# Mutating a nanobody against a Labrys DUF992 protein

The target is a DUF992 domain-containing protein from Labrys.

Target sequence: MAADHARFDRGPALTGTGLLCAGLFALMLGTDPAAAAPRFVNCGGAAMLGAALLNCSHLAPAKPAQLCNFSWSLLQVGNVPQVVSGSFLLPPGASNAQVYQGAGYVAALASPVILCQDQN

Starting nanobody, numbered sequentially along the chain: QWQLVESGGGLVQAGGSLRLSCTASGFTFSFDTSGWYRQTAGNEREWVAFIFRDGRPRYADSVKGRFTISRDNAKNTVYLQMNSLKPEDTAVYYCAAADFSTPTESWGQGTPVTVSS

A model of the two together, with the target as the first chain:
């Protein structure tokens, strides 16, 4: 295949501020499990020429913010595979927000796996 | 969007040399990194070399010491000097360039290189 790179999208992982005490009750009784990204979350990732970028959009301003986790298999300079992972908060209406950026990558070995849940 | 125009591919005997060129054009020309990938029949496209805007190069192990990448920012051109060519270097070579801040990426159409034994 010609390069399986989809798109360069950029982002360091967004740092979210979570209030752990409020989440305890929801974790025990009503917390939804992380699921595949909903259709209103659109992410593009690319790894080439020494960098890897992951950018995402939240296309539905009336839907809740999304707390997402990703896992992404990449090829380093030197041909050593590496899985990178992280989490990010994606607010409603976010447009092409950079949620991950890494250096030293020359290819993606797979599409990023992204799992999201509502952030209430 | 950048247009990348490649040249310099062709047929060469083992031990020979070729120089590939890749010239970018457009109203605004700026890229952080540019380089070359190649694809052999039946295989995935693989990284060959890339070069940062400041001229620092990086090479795949299979080409170190034989290939040299350079860029001429005034001419918007990236070069791949390929020396001591081997039959296993036979591939379609693709130029690529990226600006990671916009982000923007572009690929050339590919230029065939055949190294005969």
């Amino acid at each position: 295949m010609a390069a399986d790179h989809a798109r360069f999208d950029r982002g360091p992982a967004l740092t979210g501020t979570g209030l752990l005490c409020a989440g305890l009750f929801a974790l025990m009784l009503g917390t939804d499990p992380a699921a595949a990204a909903p259709r209103f979350v659109n992410c593009g990732g690319a790894a080439m020429l020494g960098a890897a970028l992951l950018n995402c959009s939240h296309l539905a301003p009336a839907k809740p913010a999304q707390l997402c986790n990703f896992s992404w298999s990449l090829l380093q300079v030197g041909n050593v595979p590496q899985v990178v992972s992280g989490s990010f908060l994606l607010p409603p209406g976010a447009s092409n927000a950079q949620v991950y950026q890494g250096a030293g990558y020359v290819a993606a070995l797979a599409s990023p796996v992204i799992l999201c849940q509502d952030q209430n | 969007q950048w247009q990348l125009v490649e040249s310099g591919g062709g047929l060469v005997q083992a031990g020979g040399s070729l120089r590939l060129s890749c010239t970018a054009s457009g109203f605004t020309f700026s890229f952080d990194t540019s380089g070359w990938y190649r694809q052999t029949a039946g295989n995935e496209r693989e990284w060959v070399a890339f070069i940062f805007r400041d001229g620092r190069p990086r090479y795949a192990d299979s080409v170190k010491g034989r290939f040299t990448i350079s860029r001429d920012n005034a001419k918007n051109t990236v070069y791949l000097q390929m020396n001591s060519l081997k039959p296993e270097d036979t591939a379609v070579y693709y130029c690529a360039a990226a600006d990671f801040s916009t982000p923007t990426e572009s690929w050339g159409q590919g230029t065939p290189v055949t190294v005969s034994s």

Nothing here has been assayed: the structures and the effects on binding are all model predictions.

## Candidate 1: Phe50→Asn

Phe50→Asn, in the nanobody's CDR2, is expected to hurt badly. The phenyl ring rests against target Leu49, Gly50, Val77 and Val106, and with asparagine the model cannot place the binder reliably. A small polar amide is probably a poor cover for this greasy patch. The starting design remains the running best.

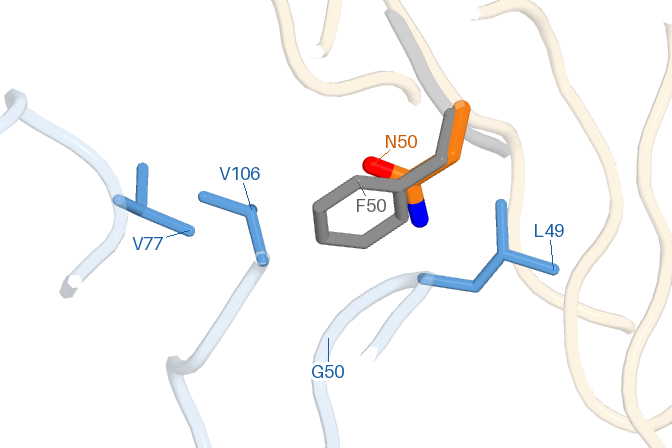
Phe50→Asn overlaid on the earlier pose, with the old side chain gray, the new one orange, and target Leu49, Gly50, Val77 and Val106 blue. Each close-up shows one of several predicted models, with close polar atoms joined by dashes; some don't hold up in repeat predictions, and the text doesn't count them.

## Candidate 2: Pro103→Tyr

With Pro103→Tyr in CDR3, the nanobody is predicted to bind more weakly. Proline only grazes target Leu53 and Asn96, whereas tyrosine settles against Leu53. That fuller contact does not pay off, perhaps because proline's ring helps set the shape of the loop.

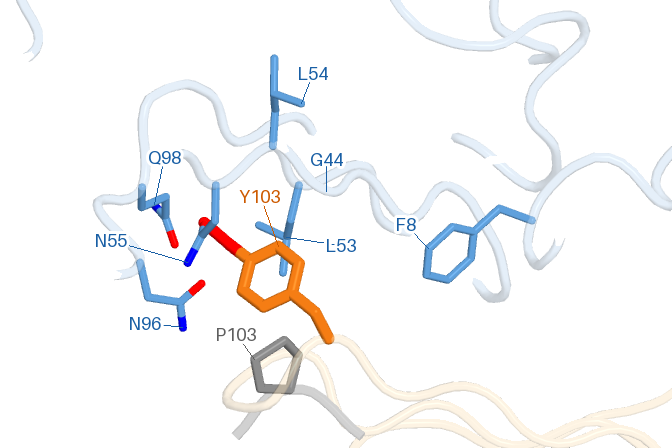
Pro103→Tyr near target Leu53, Asn55 and Asn96.

## Candidate 3: Pro103→Val

Pro103→Val is predicted to weaken binding sharply. Proline's light contacts with target Leu53 and Asn96 give way to an uncertain docking. Valine is similar in size and also nonpolar, which suggests that backbone geometry matters here.

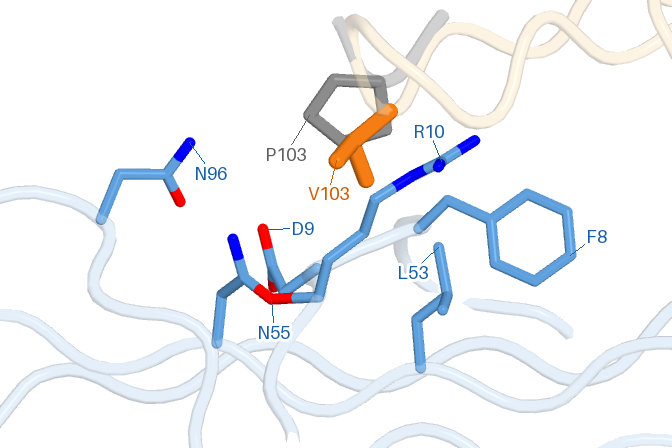
Pro103→Val overlaid on the earlier pose, near target Leu53, Asn55 and Asn96.

## Candidate 4: Ala96→Lys

Ala96→Lys, at the base of CDR3, is expected to hurt a great deal. Alanine just brushes target Met48 and Leu49, and the lysine variant gives no dependable complex. A long, charged side chain is likely hard to accommodate beside these hydrophobic residues.

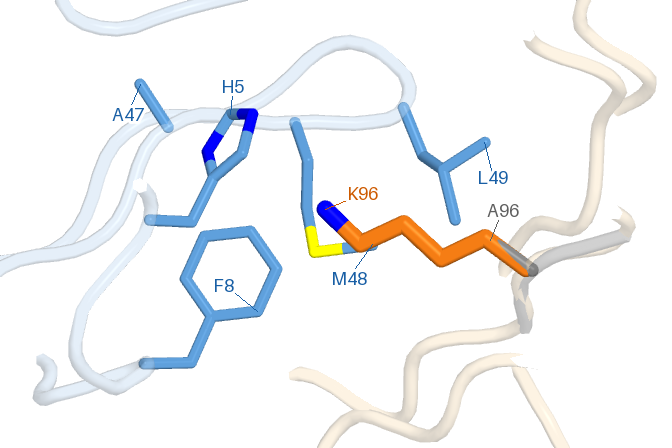
Ala96→Lys overlaid on the earlier pose, beside target Ala47, Met48 and Leu49.

## Candidate 5: Phe100→Glu

The CDR3 mutation Phe100→Glu gives a candidate predicted to bind far more weakly. Phenylalanine lies against target Leu49, Ala51 and Leu53, while glutamate leaves the binding mode unresolved. Those target side chains offer a carboxylate nothing in exchange for shedding water, a plausible source of the penalty.

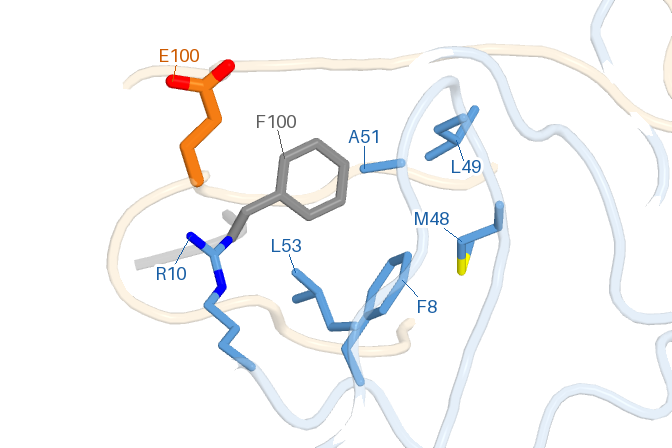
Phe100→Glu overlaid on the earlier pose, with target Leu49, Ala51 and Leu53.

## Candidate 6: Gly35→Leu

Gly35→Leu in CDR1 is expected to hurt severely. Glycine makes only glancing contact with target Leu49, and with leucine no trustworthy arrangement emerges. The chemistry matches, so the trouble may be a lack of room.

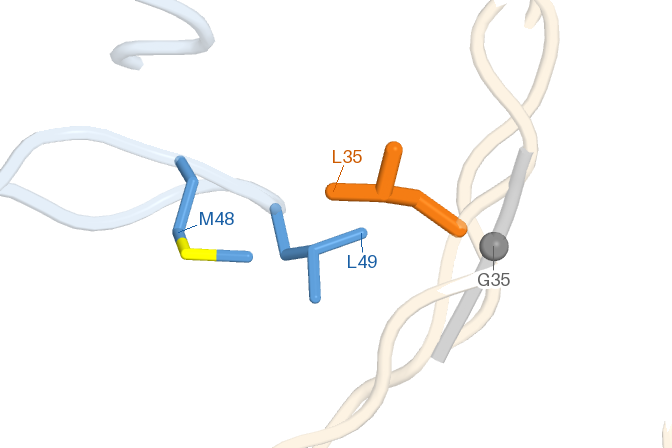
Gly35→Leu overlaid on the earlier pose, beside target Met48 and Leu49.

## Candidate 7: Ser101→Trp

Much weaker binding is predicted for Ser101→Trp in CDR3. Serine has no consistent target contact, and the tryptophan variant cannot be docked with confidence. The contacts do not explain the loss, though a bulky indole might disturb the loop.

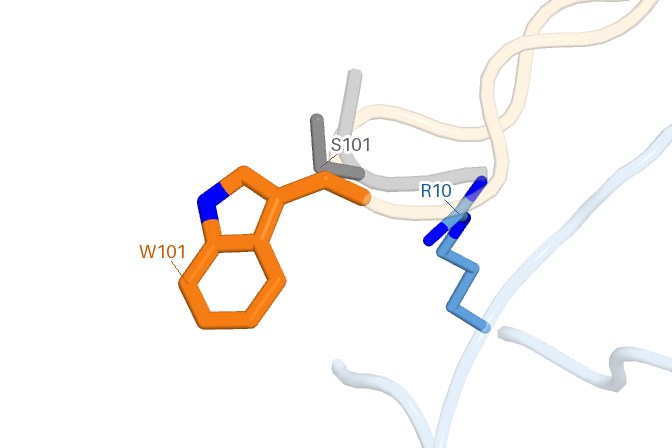
Ser101→Trp overlaid on the earlier pose, near target Arg10.

## Candidate 8: Pro103→Ala

Pro103→Ala is expected to hurt. The binder shifts, and faint contacts with target Leu53 and Asn96 become faint contacts with Leu53 and Asn55. Alanine is unlikely to crowd anything, so losing proline's backbone restraint is the likelier cause.

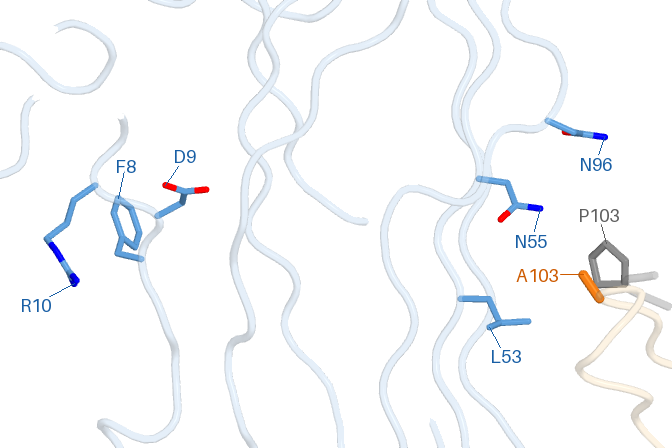
Pro103→Ala with target Leu53, Asn55 and Asn96.

## Candidate 9: Glu105→Ile

With Glu105→Ile in CDR3, the nanobody is predicted to bind much more weakly. Either side chain leans on target Met48, but the binder moves, bringing its Arg58 against target Val77. These contacts leave the penalty unexplained, and they show that a greasier residue beside methionine is no guarantee of improvement.

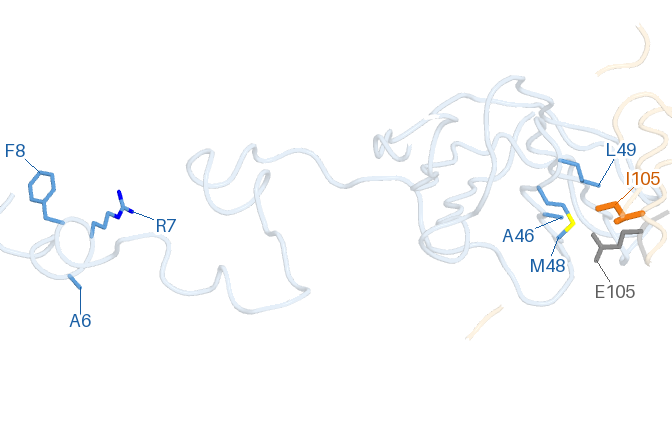
Glu105→Ile near target Ala46, Met48 and Leu49.

## Candidate 10: Gly35→Arg

Gly35→Arg is expected to hurt heavily. Glycine skims target Leu49, while arginine leaves the model unsure where the binder sits. A nonpolar and a charged replacement both fare badly, which points to size as the shared problem.

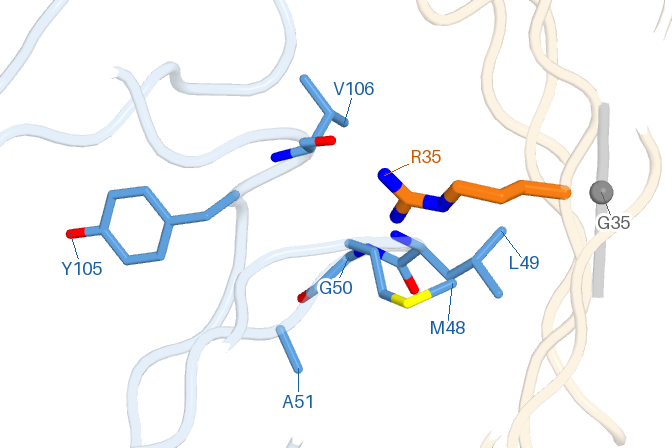
Gly35→Arg overlaid on the earlier pose, with target Met48, Leu49 and Val106.

## Candidate 11: Phe31→Ser

Phe31→Ser in CDR1 is expected to help, and this candidate becomes the running best. Neither residue keeps a contact with the target, but the binder repositions. Its framework Trp47 gains a hydrogen bond to the backbone of target Val77, and its Ser101 backbone gains hydrogen bonds to target Asn55 and Asn96. The benefit seems indirect, possibly because removing the ring lets the loops settle differently.

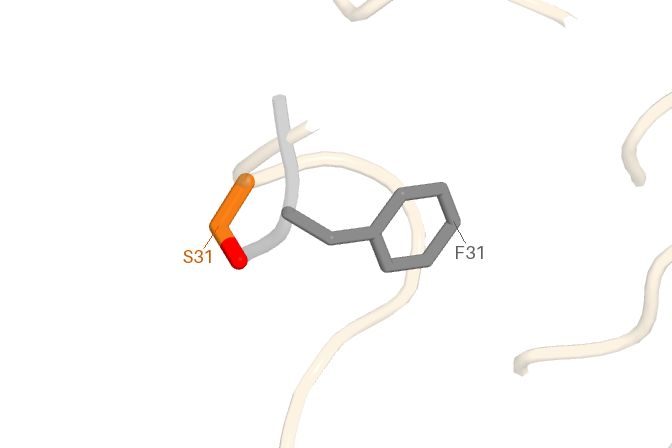
Phe31→Ser, with no target residue close enough to draw.

## Candidate 12: Ser106→Pro

Added to the Ser31 design, Ser106→Pro in CDR3 is predicted to weaken binding greatly. Serine only just reaches target Met48, and the proline variant has no convincing placement. Proline removes a backbone NH and restricts the chain, which may distort the stretch around binder Glu105 and Trp107.

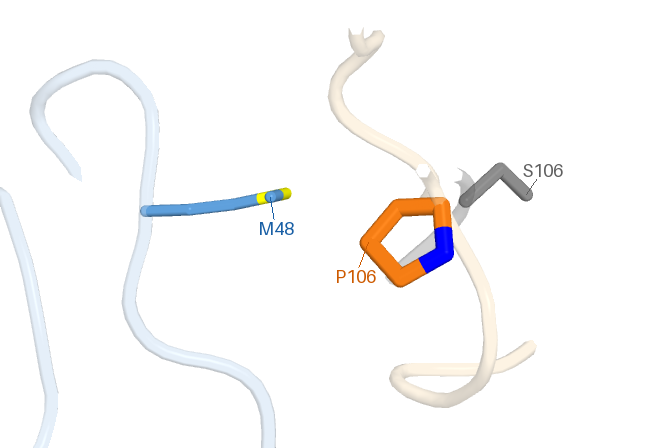
Ser106→Pro overlaid on the earlier pose, beside target Met48.

## Candidate 13: Pro103→Gly

Pro103→Gly is expected to hurt badly. In the running best, proline now nestles against target Gly44, Gly45, Ala46, Leu53 and Asn55. Glycine trades that packing for a backbone-to-backbone hydrogen bond with target Gly45, while binder Ser101 loses its bond to target Asn96. The new bond apparently cannot offset these losses and a floppier loop.

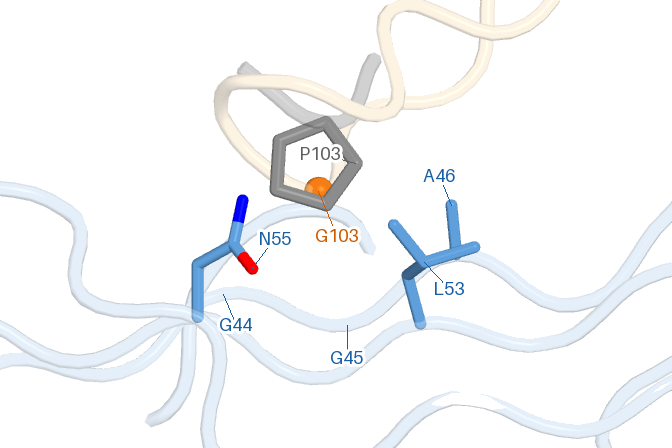
Pro103→Gly with target Gly44, Gly45, Ala46, Leu53 and Asn55.

## Candidate 14: Phe50→Asn

Phe50→Asn, now on the Ser31 background, again yields far weaker predicted binding. The ring covers target Leu49, Gly50 and Val106, whereas asparagine hydrogen-bonds to the Leu49 backbone in a different binding orientation. A polar contact looks like a poor substitute for burying this surface.

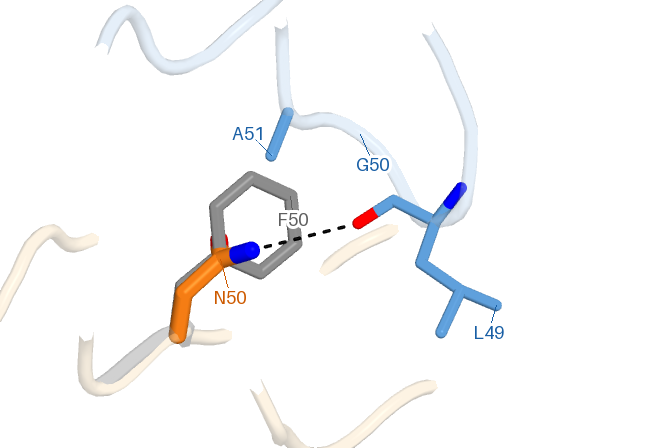
Phe50→Asn with the old binder overlaid on the new pose, near target Leu49, Gly50 and Ala51.

## Candidate 15: Phe100→Gly

Phe100→Gly is expected to hurt severely. The ring presses on target Ala51 and Leu53, and without it the model finds no reliable fit. Glycine adds no charge yet also fares very badly, so lost hydrophobic packing probably contributes to the glutamate result too.

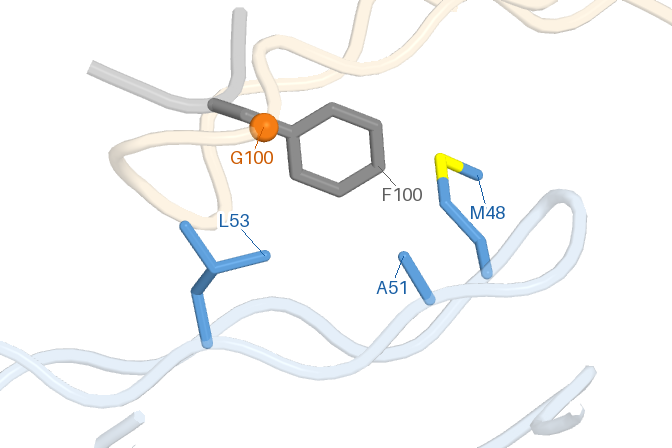
Phe100→Gly overlaid on the earlier pose, with target Met48, Ala51 and Leu53.

## Candidate 16: Ala98→Leu

With Ala98→Leu in CDR3, the nanobody is predicted to bind more tightly, so the mutation joins Phe31→Ser in the running best. Both alanine and leucine sit against target Met48. Leucine's longer hydrocarbon side chain probably fills the space beside the flexible methionine more completely.

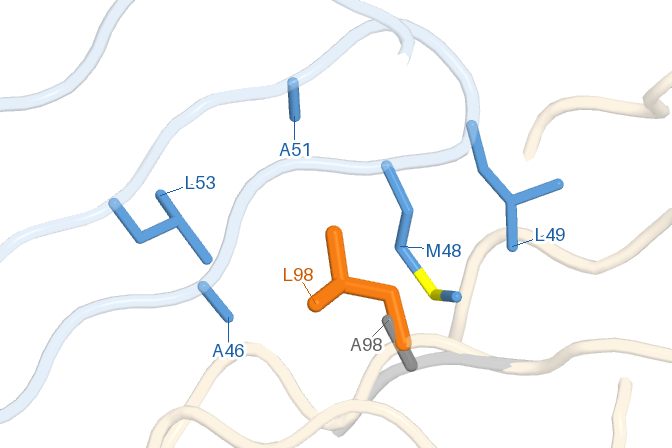
Ala98→Leu with target Ala46, Met48, Leu49, Ala51 and Leu53.

## Candidate 17: Pro103→Met

Pro103→Met is expected to hurt. Methionine meets the same target residues as proline (Gly44, Gly45, Ala46, Leu53 and Asn55), but the binder shifts. Its Ala96 comes away from target Met48, and its Ser101 and Glu105 lose their hydrogen bonds to target Asn96 and the Ala47 backbone, respectively. Proline seems to hold the rest of CDR3 in position.

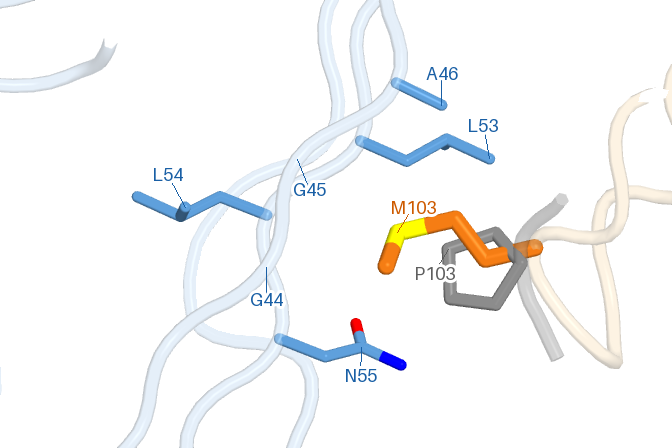
Pro103→Met with the old binder overlaid on the new pose, near target Gly44, Gly45, Ala46, Leu53 and Asn55.

## Candidate 18: Phe29→Leu

Phe29→Leu in CDR1 leaves predicted binding essentially unchanged. Neither side chain stays in contact with the target, which fits a neutral result. The running best keeps Phe29.

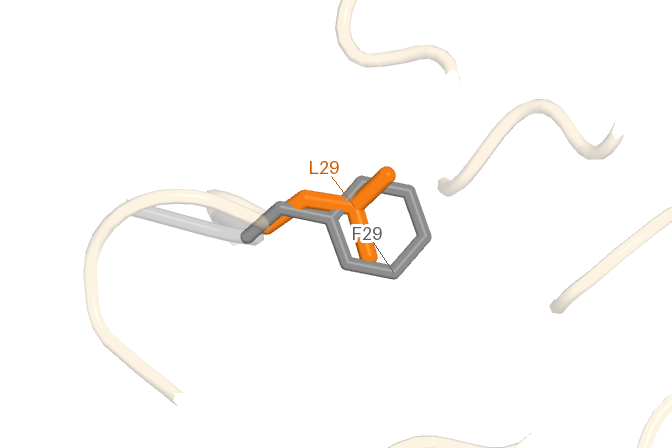
Phe29→Leu, with no target residue near enough to show.

## The overall best design

Candidate 16, carrying Phe31→Ser and Ala98→Leu, is the overall best. It is predicted to bind far more tightly than the starting nanobody, with a confidently modelled interface.

Final sequence: QWQLVESGGGLVQAGGSLRLSCTASGFTFSSDTSGWYRQTAGNEREWVAFIFRDGRPRYADSVKGRFTISRDNAKNTVYLQMNSLKPEDTAVYYCAALDFSTPTESWGQGTPVTVSS

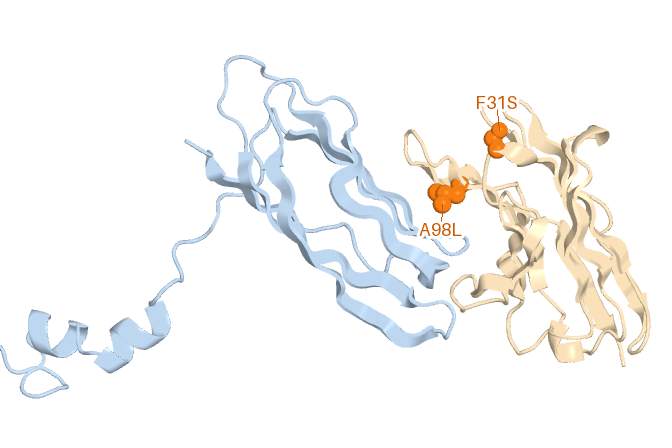
The final complex, with the target pale blue, the binder pale orange, and the Ser31 and Leu98 side chains as orange spheres.

## What this target wants from a binder

The predictions favor hydrophobic cover around target Met48 and Leu49. Binder Ala96, Leu98 and Trp107 gather around Met48, while Thr33, Tyr37 and Phe50 meet Leu49. Aromatic rings extend that cover, with binder Trp47 on target Val77 and Val106, and binder Phe100 on target Ala51 and Leu53.

Hydrogen bonds supplement the packing. Binder Tyr37, Trp47 and Glu105 reach the target backbone, and the Ser101 backbone reaches target Asn96. At binder position 103, proline outperforms every replacement tried, probably by shaping the loop, and at position 31 serine is favored over phenylalanine.

On the binder, the predictions argue against giving up the rings at 50 and 100, adding bulk at 35 or 101, and placing lysine at 96, isoleucine at 105 or proline at 106.